The target is a bacterial ferredoxin: MAAKATILPENVSGRFSVNSECIDCDLCRQEAPANFTREKMKGYSYVSKQPANEAEQEQCEAALQTCPVDAIAKG

The starting antibody Fv, numbered sequentially along each chain, is: VH: QVQLQQSGPELVRPGASVKMSCKASGYIISKYLLHWVKQRPGQALEWIGMIIADRDYITLNQKFRGKATLNVDKSSNTAYMQLSSLTSEDSAVYYCARLAGRYQYWGQGTTLTVSS VL: DIQMTQSPASLSASVGETVTITCRASENIYKSLTWYQQKQGKSPQLLVYNADKLAEGVPSRFSGSGSGTQFSLKINSLQPEDFGGYFCQHFRKGRLTFGGGTKLEVK

Every structure and every verdict on binding here comes from computation, not experiment.

Problem 1. What happens with glycine in place of heavy Arg55 (CDR-H2) and leucine in place of light Lys93 (CDR-L3)?

Solution. Predicted affinity is far lower, and the starting design remains the parent. In it, Arg55 forms a salt bridge with target Glu21 and hydrogen bonds to the backbone of Glu21 and Cys22, while Lys93 pairs with target Asp70. The variant cannot be placed reliably. Removing positive charges that face acidic residues is a plausible cause, but neither mutation can be blamed individually.

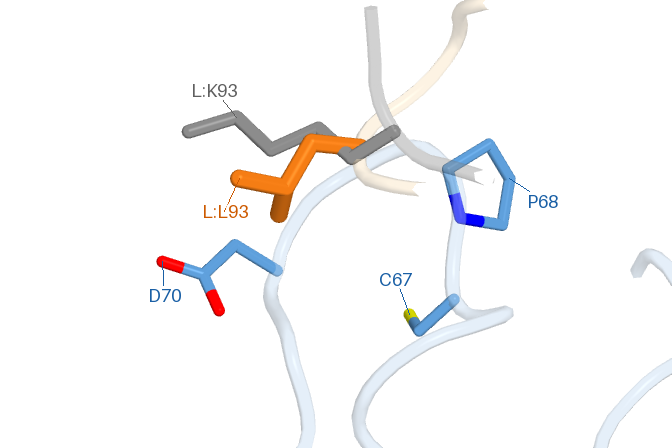
Leucine in place of light Lys93 near target Cys67, Pro68 and Asp70, with the old side chain gray, the new one orange and target residues blue. Dashes in these pictures mark polar contacts in a single prediction; some don't hold up in repeat predictions, and the text doesn't count them.

Problem 2. How does leucine in place of heavy Ile52, in CDR-H2, fare?

Solution. The modelled interaction gets stronger, and this becomes the parent. Isoleucine only grazes target Ile23 and Val69, whereas leucine rests against Ile23 and Cys25. Heavy Leu33 also gains contact with Cys25, heavy Tyr57 with Ile23, and heavy Arg55 hydrogen bonds to the backbone of target Gly43. Moving the side chain's branch outward seems to improve the fit to this hydrophobic patch.

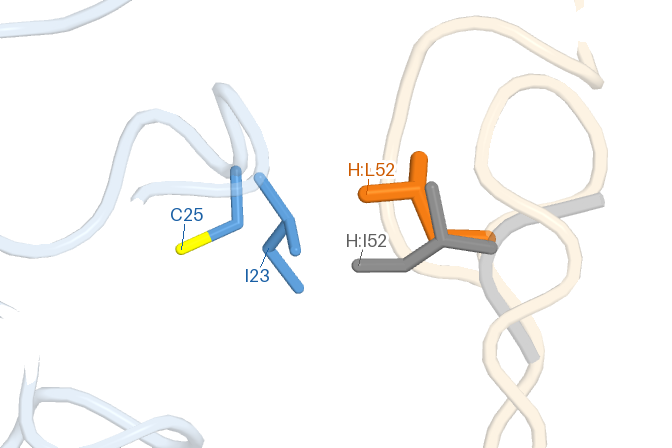
Leucine in place of heavy Ile52 beside target Ile23 and Cys25, with the old binder laid onto the new pose.

Problem 3. What does arginine in place of heavy Leu33, in CDR-H1, do?

Solution. It is far inferior by the score and is dropped. Leucine lies against target Cys25 and Leu27, and with arginine no dependable pose emerges. A long, charged side chain probably suits this nonpolar spot poorly, however acidic the target is elsewhere.

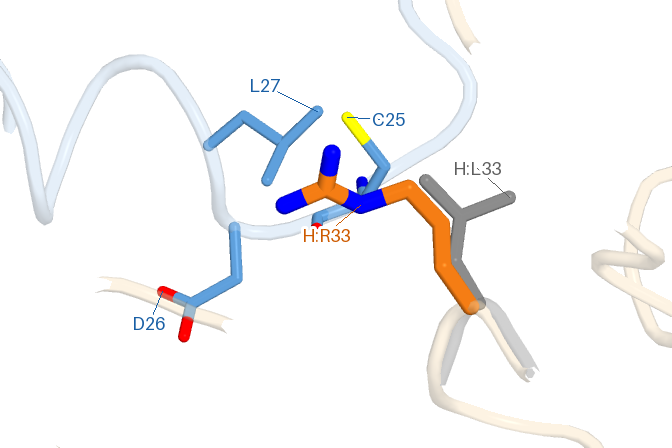
Arginine in place of heavy Leu33 near target Cys25, Asp26 and Leu27, with the variant laid onto the earlier design's pose.

Problem 4. What follows from valine in place of light Ser32, in CDR-L1?

Solution. Predicted affinity is about the same, and the parent keeps serine. Valine gives up the hydrogen bond to target Glu31 and touches target Ala62 instead, while light Tyr30 loses contact with target Glu58. The new nonpolar contact may roughly offset these losses.

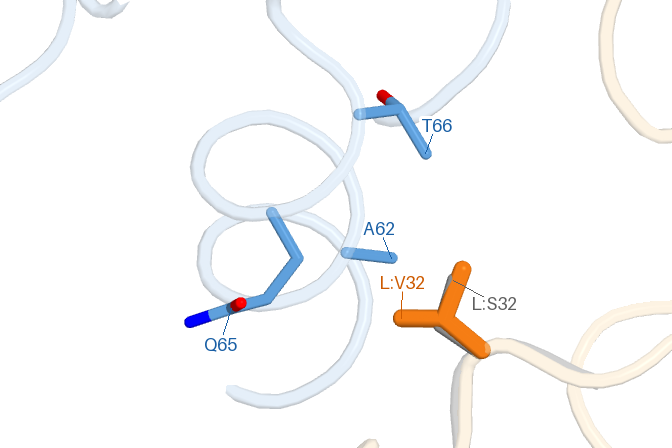
Valine in place of light Ser32 near target Ala62, Gln65 and Thr66, with the old binder laid onto the new pose.

Problem 5. How does the design respond to arginine in place of light Tyr30, in CDR-L1?

Solution. The modelled interaction gets weaker, so tyrosine stays. Its ring lies along a target helix, over Glu58, Glu61, Ala62 and Gln65. Arginine makes salt bridges with both glutamates but leaves Ala62 and Gln65. Hydrogen bonds also vanish between the light Asn28 backbone and target Gln65, light Ser32 and target Glu31, and heavy Arg55 and the target Cys22 backbone. Exposed salt bridges apparently do not repay these losses.

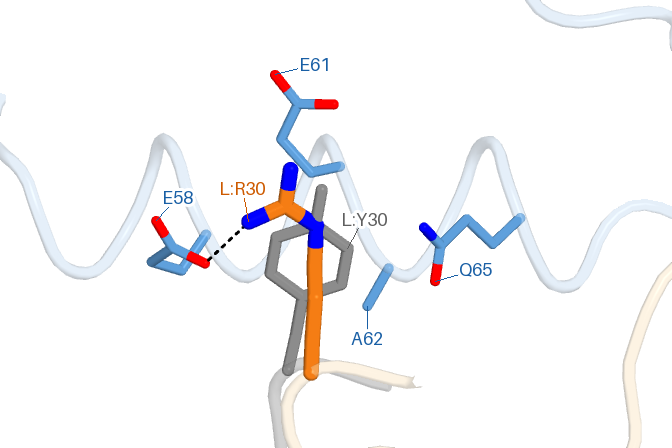
Arginine in place of light Tyr30 beside target Glu58, Glu61, Ala62 and Gln65.

Problem 6. What about tryptophan in place of light Tyr30?

Solution. Predicted affinity is lower, and the parent stands. Tryptophan still covers target Glu58, Glu61 and Ala62, but not Gln65. Light Arg92 gains a hydrogen bond to Gln65, while the light Asn28 backbone loses its own. Aromatic character alone seems insufficient, and tyrosine's particular shape may matter.

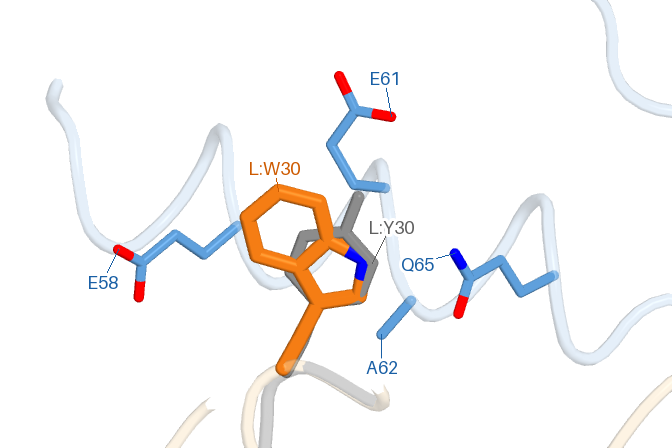
Tryptophan in place of light Tyr30 beside target Glu58, Glu61, Ala62 and Gln65.

Problem 7. What is the effect of serine in place of heavy Ala100, in CDR-H3?

Solution. The variant is superior by the score and becomes the parent. Alanine makes only glancing contact with target Asp26, Leu27 and Gln30. Serine hydrogen bonds to Asp26. The likely benefit is that its hydroxyl gives the carboxylate a partner while adding very little bulk.

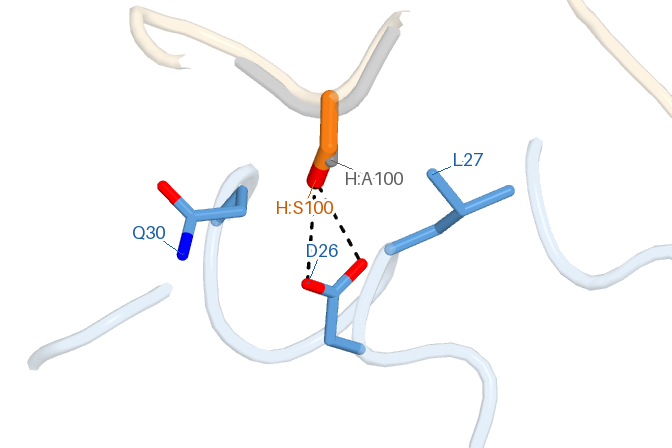
Serine in place of heavy Ala100 near target Asp26, Leu27 and Gln30.

Problem 8. What comes of lysine in place of heavy Arg55 together with asparagine in place of light Ser32?

Solution. The modelled interaction gets much weaker, and neither mutation is kept. In this parent, Arg55 leans on target Ile23 and hydrogen bonds to the backbone of Cys22, Ile23 and Gly43. Lysine retains only the packing on Ile23. Asparagine bonds to target Thr66, whereas serine bonds to Glu31. Positive charge may be no substitute for arginine's broad array of donors, though this step cannot separate the mutations.

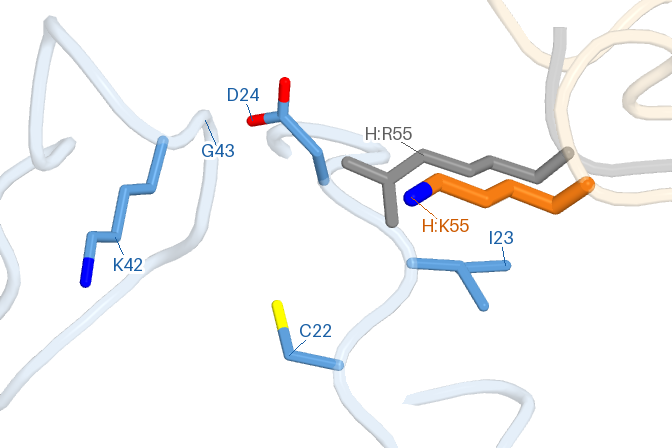
Lysine in place of heavy Arg55 near target Cys22, Ile23 and Gly43.

Problem 9. How does serine in place of heavy Arg55 compare with the parent?

Solution. Predicted affinity is lower, so arginine remains. Serine still touches target Ile23 and hydrogen bonds to its backbone, but the bonds to Cys22 and Gly43 are gone. This lone mutation suggests that arginine earns its place by reaching across the target's backbone.

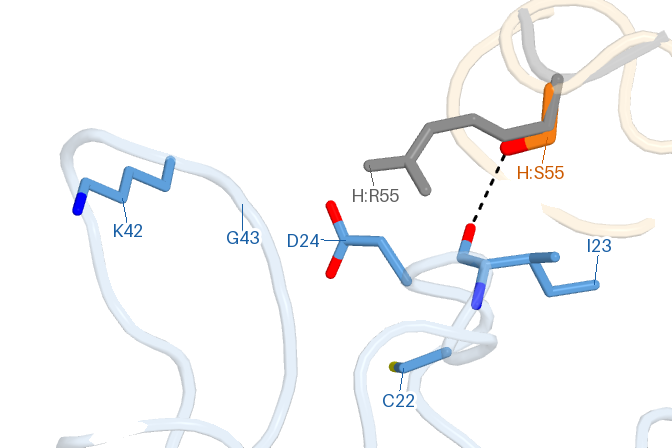
Serine in place of heavy Arg55 near target Cys22, Ile23 and Gly43.

Problem 10. What does tyrosine in place of heavy Leu33 bring?

Solution. Predicted affinity is far lower, and the parent is retained. Leucine's contacts with target Cys25 and Leu27 give way to an uncertain pose, so there are no new contacts to interpret. Since arginine behaves likewise, this site may have little room for anything larger or more polar than leucine.

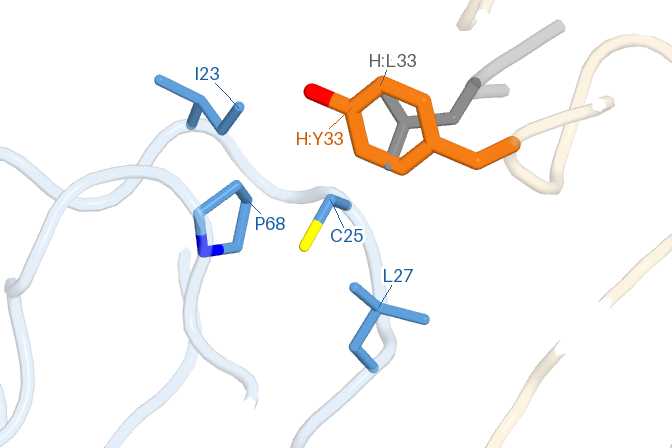
Tyrosine in place of heavy Leu33 near target Ile23, Cys25, Leu27 and Pro68.

Problem 11. What results from phenylalanine in place of light Asn50 (CDR-L2) plus asparagine in place of light Phe91 (CDR-L3)?

Solution. The modelled interaction gets stronger, and both mutations enter the parent. Asn50 scarcely reaches target Gln30 and Glu31, whereas phenylalanine lies against both. At position 91, packing on target Leu27 and Thr66 is exchanged for a hydrogen bond to Thr66, and light Gly94 gains a backbone-to-backbone bond with that threonine. The ring may cover the helix surface better, and the smaller amide may let CDR-L3 settle closer. The credit belongs to the pair.

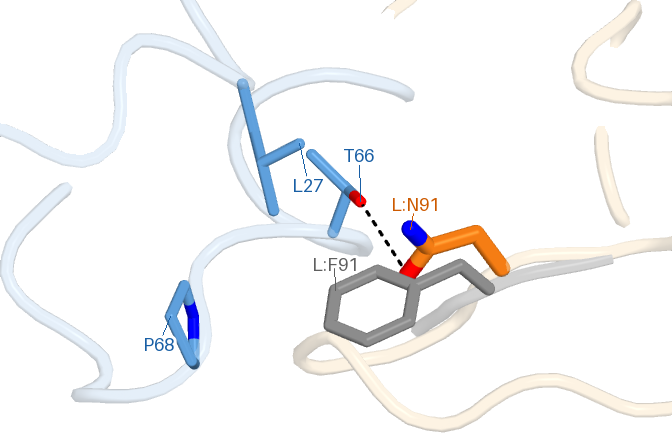
Asparagine in place of light Phe91 near target Leu27, Thr66 and Pro68.

Problem 12. What is the result of alanine in place of heavy Leu99, in CDR-H3?

Solution. The two are about level by the score, and leucine stays. It only brushes target Leu27, and alanine has no consistent contact with the target. This side chain appears to contribute little to the interface.

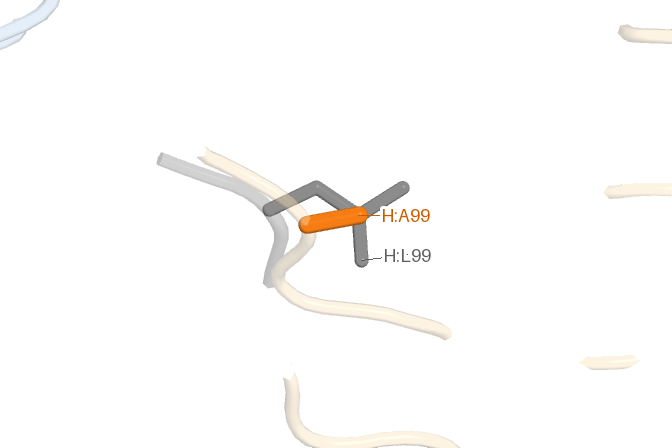
Alanine in place of heavy Leu99, with no target residue close enough to be drawn.

Problem 13. How do tyrosine in place of heavy Arg55 and tyrosine in place of light Phe50 fare together?

Solution. The combination is inferior by the score and is set aside. Tyr55 rests on target Ile23 and Asp24 but makes none of arginine's backbone hydrogen bonds. Tyr50 touches target Glu31 and Gln59, whereas phenylalanine touches Gln30 and Glu31, and light Arg92 loses contact with target Gln65. The missing backbone bonds echo step 9, although this step alone cannot assign the loss.

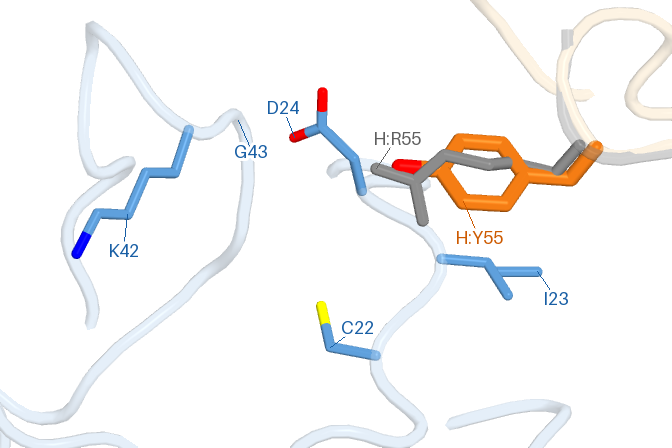
Tyrosine in place of heavy Arg55 near target Cys22, Ile23, Asp24 and Gly43.

Problem 14. What happens with aspartate in place of light Tyr30?

Solution. The modelled interaction gets much weaker, so the parent stands. Aspartate hydrogen bonds to target Gln65, but gives up the ring's broad packing and puts a negative charge near target Glu61, which probably repels it. Light Phe50 shifts from target Gln30 toward Glu58, and light Asn91 and Lys93 gain packing on target Thr66 and Asp70. Light Ser32 loses its bond to target Glu31. As with arginine and tryptophan here, the light Asn28 backbone bond to Gln65 disappears, suggesting that tyrosine helps position the loop.

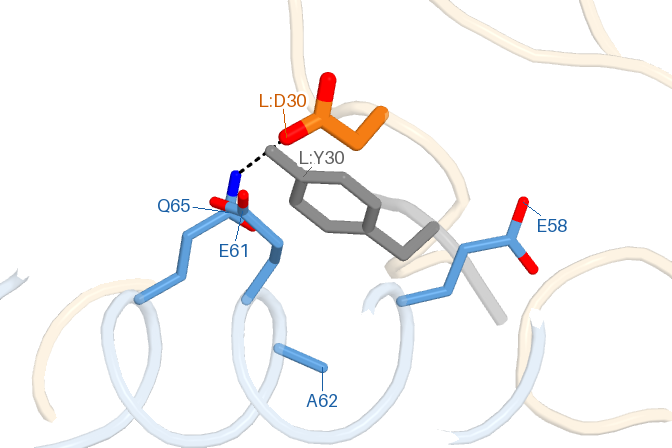
Aspartate in place of light Tyr30 beside target Glu58, Glu61, Ala62 and Gln65.

Problem 15. What does tyrosine in place of light Phe50 do by itself?

Solution. Predicted affinity is essentially unchanged, and phenylalanine is kept. Tyrosine holds on to target Glu31 and trades Gln30 for Gln59, so either ring seems acceptable. By inference, the loss in step 13 comes mainly from replacing heavy Arg55.

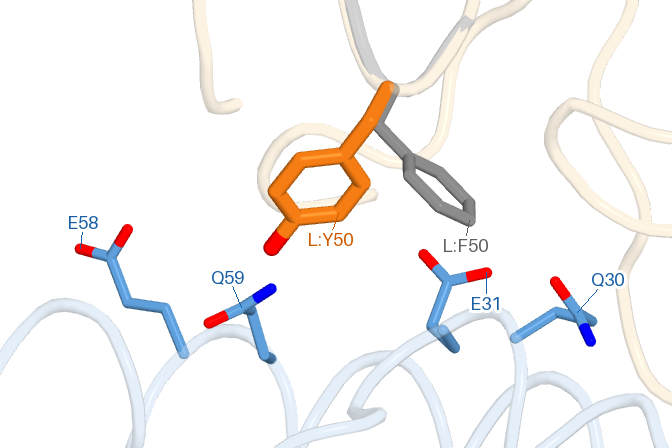
Tyrosine in place of light Phe50 near target Gln30, Glu31, Glu58 and Gln59.

The best design is the parent from step 11, carrying heavy Leu52 and Ser100 and light Phe50 and Asn91. It has a confidently modelled interface and is far superior to the start by the score. Its sequence is: VH: QVQLQQSGPELVRPGASVKMSCKASGYIISKYLLHWVKQRPGQALEWIGMILADRDYITLNQKFRGKATLNVDKSSNTAYMQLSSLTSEDSAVYYCARLSGRYQYWGQGTTLTVSS VL: DIQMTQSPASLSASVGETVTITCRASENIYKSLTWYQQKQGKSPQLLVYFADKLAEGVPSRFSGSGSGTQFSLKINSLQPEDFGGYFCQHNRKGRLTFGGGTKLEVK

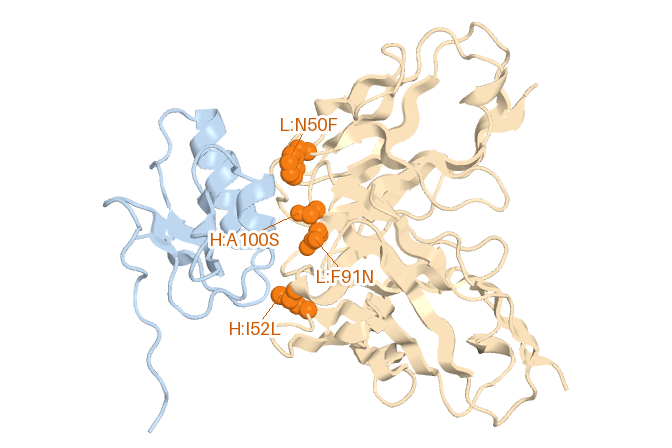
The final complex, with the target pale blue, the binder pale orange and side chains that differ from the start as orange spheres.

On the heavy chain, the predictions favor leucines at 33 and 52 against the target's hydrophobic Ile23, Cys25 and Leu27, with Tyr57 covering target Ile23, Pro68 and Val69. They favor arginine at 55 to bond with the target backbone at Cys22, Ile23 and Gly43, and a small hydroxyl at 100 for target Asp26.

On the light chain, they favor tyrosine at 30 along the target helix from Glu58 to Gln65. They also favor an aromatic ring at 50 over target Glu31, paired with asparagine at 91 for target Thr66. The light backbone at 28, 93 and 94 bonds to target Gln65 and Thr66, and light Lys93 pairs with target Asp70.

Light 32 tolerates valine and heavy 99 tolerates alanine, without predicted gain. The predictions argue against bulky or charged residues at heavy 33, giving up arginine at heavy 55, and replacing light Tyr30, especially with an acid. Although the target is acidic, the added positive charges tried here do not help, and the predictions favor close fit and well-placed hydrogen bonds.